# Fitting a nanobody to a MoaD/ThiS family protein

The site on this MoaD/ThiS family protein posed a mixed chemical problem: aromatic rings lay among charged side chains and glycine-containing loops. A partner had to cover nonpolar surface while compensating any polar groups it removed from water.

Target sequence: MIDALFFGRVAEALGQRRTQIDVPAEGLSLLSLRARLFIGDDDSKVLMSVNQVIQSGDQALHDGDEVAFFSVFSGG

Starting nanobody: EVQLVESGGGLVQPGRSLTLSCAASGFTVSDNLMGWYRQAPGKQRELVAAIQDERQMYVDSVKGRFTISRDNAKNSIYLQMNSLRPEDTALYYCAAYYLSTSGEYWGQGTQVTVSS

Predicted structure:
């Protein structure tokens, strides 16, 4: 199980602040999880962190990982 | 009405430290996602660090050098910047996502210049 956390506009859009996600036997990647959570939206603007480090690329997720999703603030 | 006011920028030599402050009014920092962004000349604005609740998040290039923090009594957030490098030179913005209005709010920025 991983902990998925949602902050700011992302939490509002998904209607939740936290959920737990199973890691399937074939594995789960960070970018595939983001794509799954934000179907129908441009997810390239959703920032991600794994264990408090913001990530720009893909990586495998493992049991016990904490993953956070939050939006980039648009520039004014 | 919401305002964010940054301060603490300046000209410093490489390897030195600065602390940026962002004082908020019109909302409570403890209830909202807050962050620091920066924009170097000719580059896009980029996230540096973010904080909500007990969670701090950092871009990899600043992890271990910068620390974001919150002081609820002063309704402020801070960015402690250690081991500054010339590539940290930028205009630094405080930003907030204010949940009760779903609004995004920005300060006007404070300049940090790291140069010998």
């Amino acid at each position: 199980m991983i902990d998925a956390l949602f902050f700011g506009r992302v939490a509002e859009a998904l209607g939740q602040r936290r959920t737990q996600i199973d890691v399937p036997a074939e594995g789960l990647s960070l970018l595939s999880l983001r794509a799954r959570l934000f179907i129908g939206d441009d997810d390239s603007k959703v920032l991600m962190s794994v264990n408090q480090v913001i990530q720009s690329g893909d990586q495998a997720l493992h049991d016990g990982d904490e993953v956070a999703f939050f939006s980039v603030f648009s520039g004014g | 009405e919401v305002q964010l006011v940054e301060s603490g920028g300046g000209l410093v030599q490489p390897g030195r430290s600065l602390t940026l402050s962002c004082a908020a009014s019109g909302f409570t920092v403890s209830d909202n996602l807050m962050g620091w962004y920066r924009q170097a000349p000719g580059k896009q604005r980029e996230l540096v660090a973010a904080i909500q609740d007990e969670r701090q998040m950092y871009v990899d290039s600043v992890k271990g050098r910068f620390t974001i923090s919150r002081d609820n009594a002063k309704n402020s957030i801070y960015l402690q910047m250690n081991s500054l490098r010339p590539e940290d030179t930028a205009l630094y913005y405080c930003a907030a996502y204010y949940l009760s209005t779903s609004g995004e709010y920005w300060g006007q920025g404070t300049q940090v210049t790291v140069s010998s």

All structures and binding changes here came from computational modelling, with nothing measured. Residues are numbered sequentially along each chain, not by an antibody scheme. Each round modified the incumbent, the best design so far.

## Round 1

Replacing Y to T at position 58 and A to W at position 95 merits a look, because it impaired predicted binding. These positions lay in the binder's CDR2 and CDR3 loops, respectively. Neither the start nor the variant could be placed reliably on the target, so contacts offered no explanation. The start remained the incumbent.

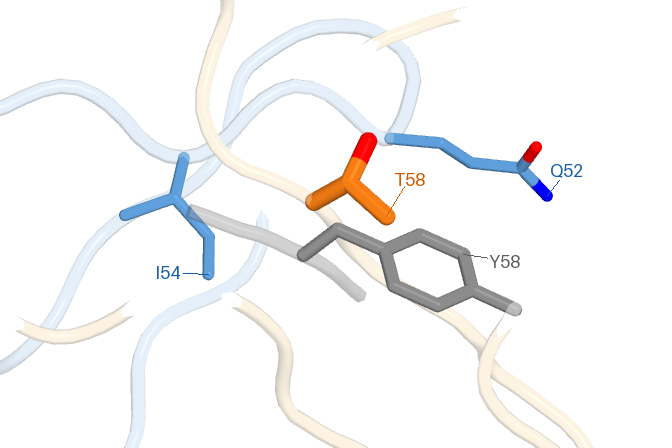
Y to T at position 58, with the old side chain gray, the new one orange, and target Q52 and I54 blue. Only one of the repeated predictions is pictured each time, with dashes for its possible hydrogen bonds; the description keeps to bonds found in a majority of the models.

## Round 2

The replacements G to F at position 35, A to I at position 50 and D to E at position 53 brought a predicted regression. All enlarged side chains in CDR1 or CDR2, but without a trustworthy complex, crowding was only a conjecture. None was kept.

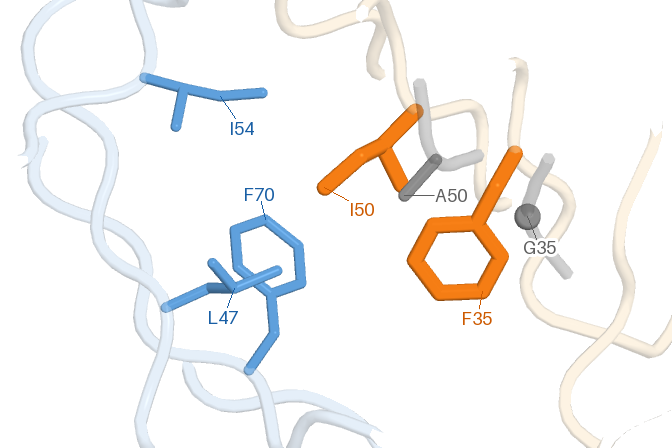
A to I at position 50 and G to F at position 35, with target L47, I54 and F70.

## Round 3

Against the incumbent, R to Q at position 55 and S to R at position 102 were predicted to leave binding about unchanged. Moving a positive charge from CDR2 to CDR3 left the binding geometry unresolved, and the start was retained.

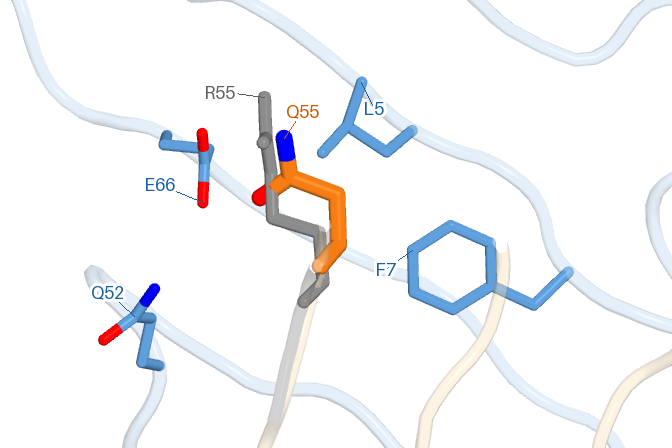
R to Q at position 55, with target L5, F7, Q52 and E66.

## Round 4

The variant with L to Y at position 99 was predicted to bind more tightly than the incumbent. A credible complex now emerged, in which this CDR3 tyrosine hydrogen-bonded to the backbone of target G8 and rested against target G8, E12 and R17. A broad ring with a polar tip plausibly suited this patch of backbone and charged side chains. Y99 was carried forward.

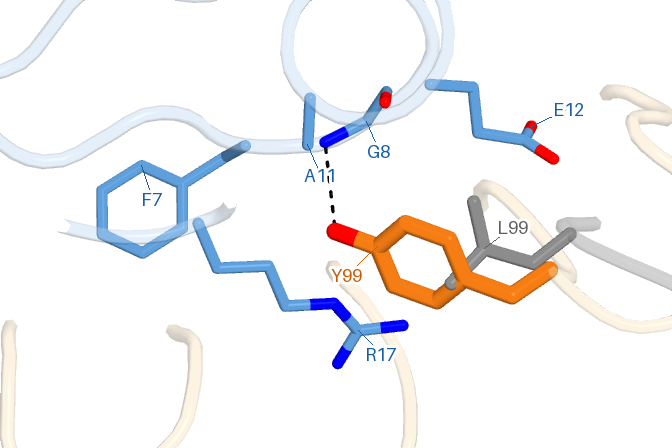
L to Y at position 99, with target G8, E12 and R17.

## Round 5

With L to I at position 33, Y to F at position 58 and Y to W at position 97, computed affinity declined steeply. Binder L33 had touched target F7 and F73, while binder Y58 had paired its backbone with target Q52 and I54. Binder Y97 had hydrogen-bonded to target E12, a bond that tryptophan's different geometry might not preserve. The variant had no dependable placement and was dropped.

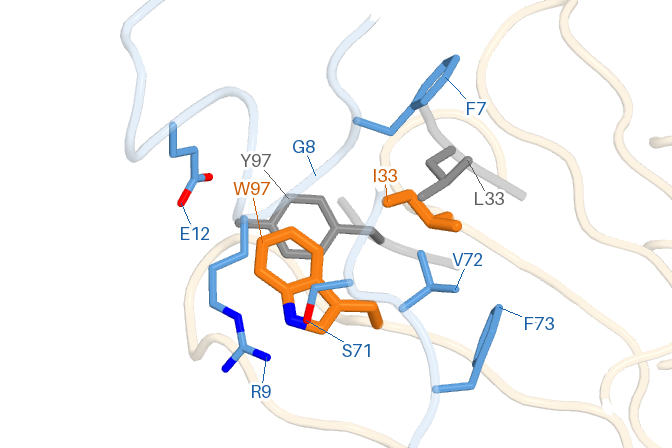
Y to W at position 97 and L to I at position 33, with target F7, E12 and F73.

## Round 6

The combination of L to I at position 33, Y to W at position 58 and Y to F at position 99 was flagged in the prediction as probably far looser. Phenylalanine lacked the hydroxyl that presumably linked binder Y99 to target G8. However, the complex again became uncertain, and either accompanying replacement could have contributed. The incumbent stood.

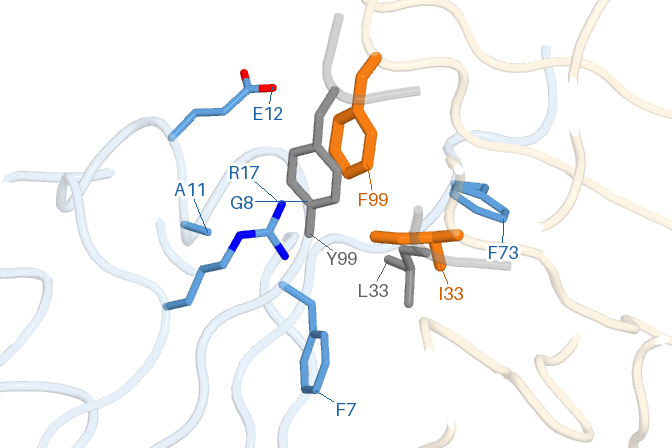
Y to F at position 99 and L to I at position 33, with target F7, G8 and F73.

## Round 7

Pairing Y to F at position 58 with A to R at position 96 deserves attention, because it severely impaired modelled binding. Binder A96 had only grazed target F73, and a long, charged side chain may have fitted poorly at the base of CDR3. No reliable structure was available to check this, and both replacements were discarded.

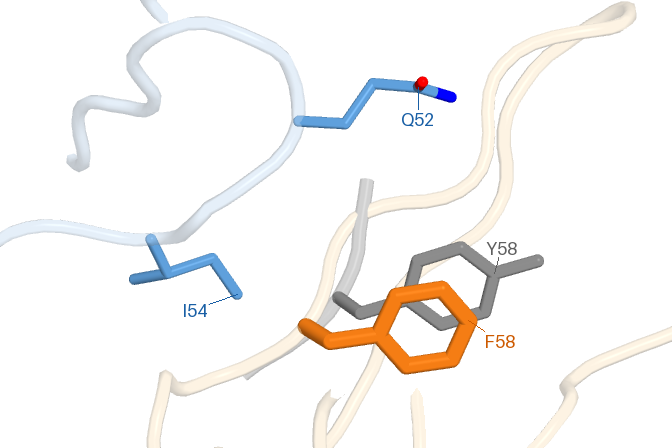
Y to F at position 58, with target Q52 and I54.

## Round 8

The replacements Q to E at position 52 and M to Y at position 57 gave a predicted improvement. In CDR2, E52 preserved the contact with target F7 and added a salt bridge to target R17. Binder Y57 covered target F7 and F70 as methionine had, but also reached target S49, Q52 and A68 and hydrogen-bonded to E66. Either polar addition could have helped, and both were adopted.

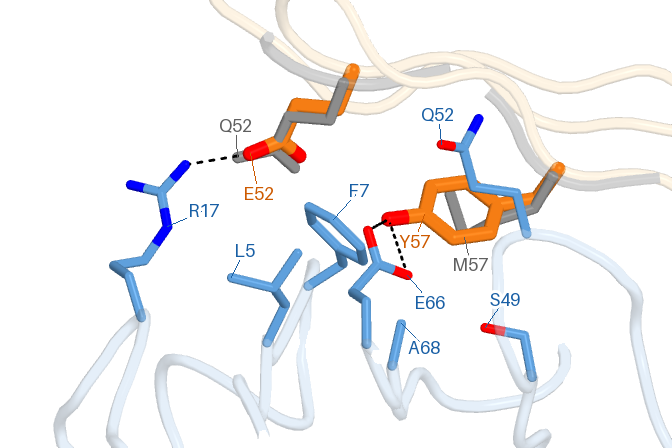
M to Y at position 57 and Q to E at position 52, with target F7, R17 and E66.

## Round 9

Against the incumbent, E to N at position 52 and Y to L at position 99 were predicted to make a poorer binder. Neutral N52 still met target F7 but lost the salt bridge to R17. Binder L99 stayed against target G8 and E12, without tyrosine's hydrogen bond or its contact with R17. Weaker recognition around that arginine was a plausible cause, and the incumbent stayed.

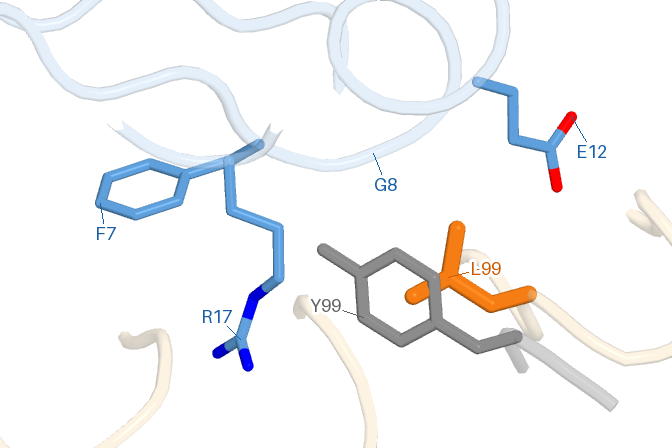
Y to L at position 99, with target G8, E12 and R17.

## Round 10

The variant with L to V at position 33, R to G at position 55 and Y to M at position 57 was predicted to bind more tightly. Binder V33 kept target F7 and exchanged F73 for F70. Binder G55 and M57 gave up the salt bridge and hydrogen bond to target E66, while M57 gained target I54 and binder A50 reached F70.

The bridge from binder E52 to target R17 also disappeared. Better nonpolar fit may have outweighed the polar losses, although the contacts did not establish this. All three replacements were carried forward.

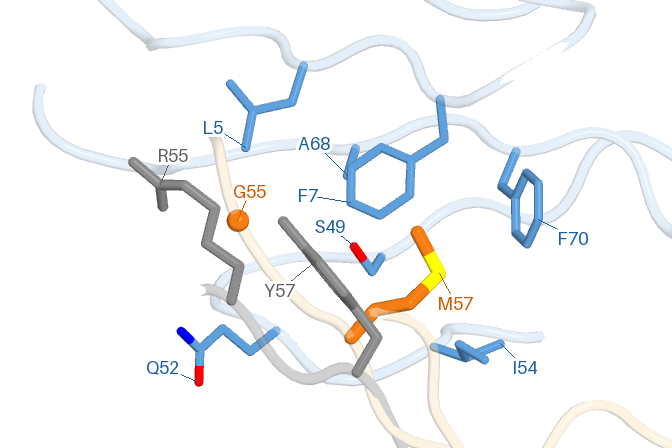
Y to M at position 57 and R to G at position 55, with target L5, F7, I54 and F70.

## Round 11

With V to I at position 33 and E to D at position 52, computed affinity fell sharply. Both outgoing residues had leaned on target F7, so enlarging one and shortening the other may have disturbed the fit around that ring. The variant could not be positioned with confidence and was set aside.

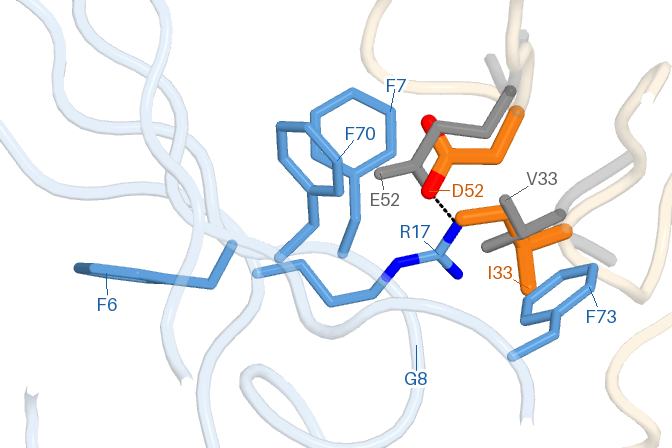
E to D at position 52 and V to I at position 33, with target F7, R17 and F70.

## Round 12

The combination of E to Q at position 52 and M to I at position 57 was flagged in the prediction as probably far tighter. Binder Q52 remained against target F7 and hydrogen-bonded to the backbone of F6; its amide could donate a hydrogen bond, unlike a carboxylate. Binder I57 narrowed methionine's contacts to target S49 and F70.

Elsewhere, the backbone of binder D31 bonded to target R17, and binder Y37 regained a bond to the backbone of target F73. The compact isoleucine may have let the surfaces settle together, but neither replacement was tested alone. Both were kept.

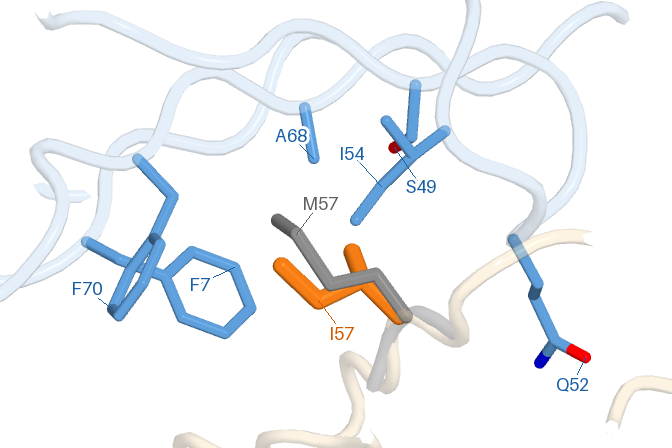
M to I at position 57, with target F7, S49 and F70.

## Round 13

Combining Y to K at position 97 with E to G at position 104 repays a look, because it greatly impaired predicted binding. Binder K97 kept only target F73, losing G8, R9 and the hydrogen bond to E12. Binder G104 surrendered a salt bridge to target R9, hydrogen bonding to S74 and contact with F73. Dismantling this CDR3 network probably caused the decline, and the incumbent remained.

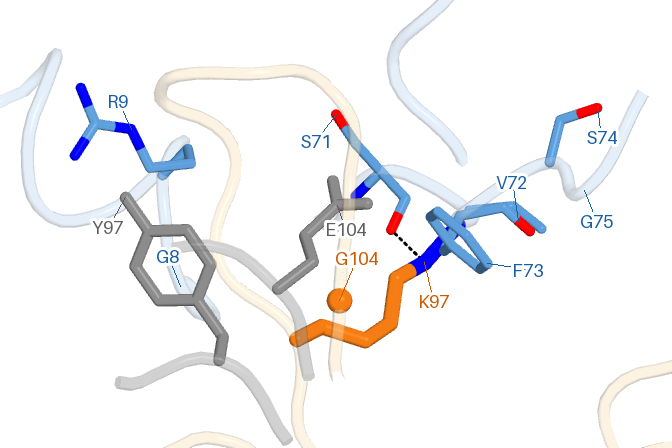
Y to K at position 97 and E to G at position 104, with target R9, F73 and S74.

## Round 14

The replacements Y to R at position 58, A to T at position 96 and Y to M at position 99 brought a large predicted regression. Binder R58 preserved the backbone pairing, and T96 still only brushed target F73. Binder M99, however, touched just target E12, losing A11, R17 and the bond to G8. That made position 99 the likeliest cause, though unproven. None was retained.

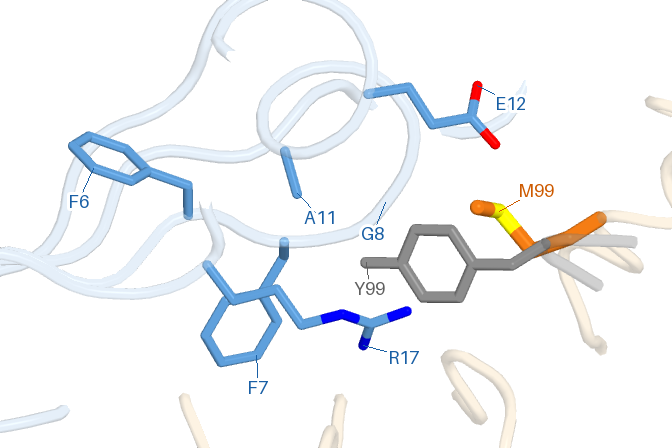
Y to M at position 99, with target G8, A11, E12 and R17.

## Round 15

Against the incumbent, I to P at position 57 was predicted to make a far poorer binder. Proline kept target F70 and traded S49 for F7, while binder D31 lost target R17 and binder A50 lost F7. Its constrained backbone may have distorted CDR2 beside the pairing at binder Y58. A new salt bridge from binder E54 to target R18 did not compensate, and I57 stayed.

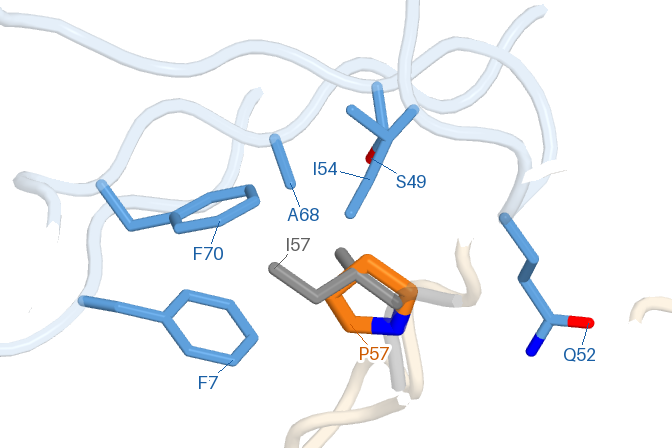
I to P at position 57, with target F7, S49 and F70.

## Round 16

The variant with Q to T at position 56 was predicted to bind about as tightly as the incumbent. Glutamine had skimmed target F7, Q52 and E66, whereas threonine hydrogen-bonded to target Q52. At this apparently peripheral position, the bond may merely have replaced one to water. The incumbent was kept.

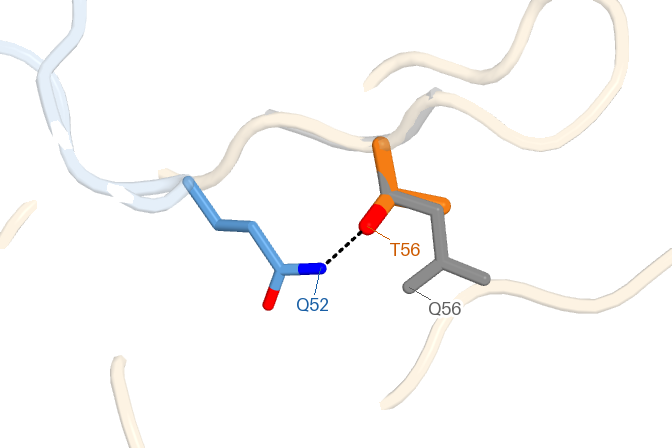
Q to T at position 56, with target Q52.

## What the predictions favor

The best design came from round 12 and was predicted to bind far better than the start, with a confidently modelled interface. It differed from the start by V33, G55, I57 and Y99, position 52 having returned to glutamine.

Final nanobody: EVQLVESGGGLVQPGRSLTLSCAASGFTVSDNVMGWYRQAPGKQRELVAAIQDEGQIYVDSVKGRFTISRDNAKNSIYLQMNSLRPEDTALYYCAAYYYSTSGEYWGQGTQVTVSS

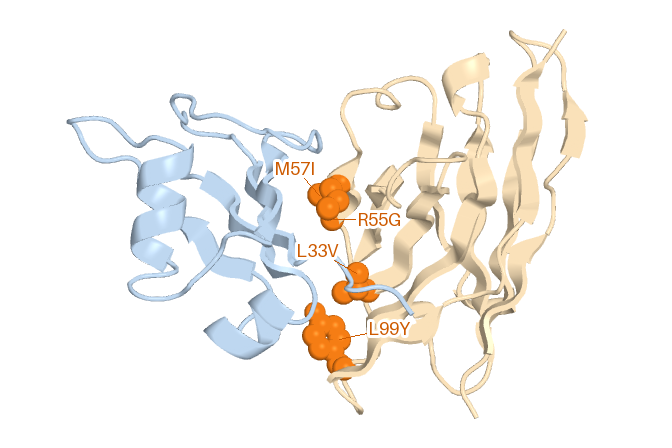
The final complex, with the target pale blue, the binder pale orange, and side chains differing from the start as orange spheres.

In CDR3, the predictions favor polar aromatics and an acid: binder Y99 and Y97 around target G8 and E12, and binder E104 facing target R9 and S74. Only Y99 showed its benefit in isolation.

Around target F7 and F70, they favor compact nonpolar side chains such as binder V33, A50 and I57, accompanied by glycine at 55 and glutamine at 52. Binder Y58 supplies backbone pairing, while framework Y37 and W106 help cover target F73.

The predictions argue against proline at binder position 57 and leucine at 99. Isoleucine at 33, any tested replacement of Y58, and loss of Y97 or E104 also warrant caution, although these occurred only alongside other replacements. An added hydrogen bond or salt bridge did not by itself ensure better predicted binding.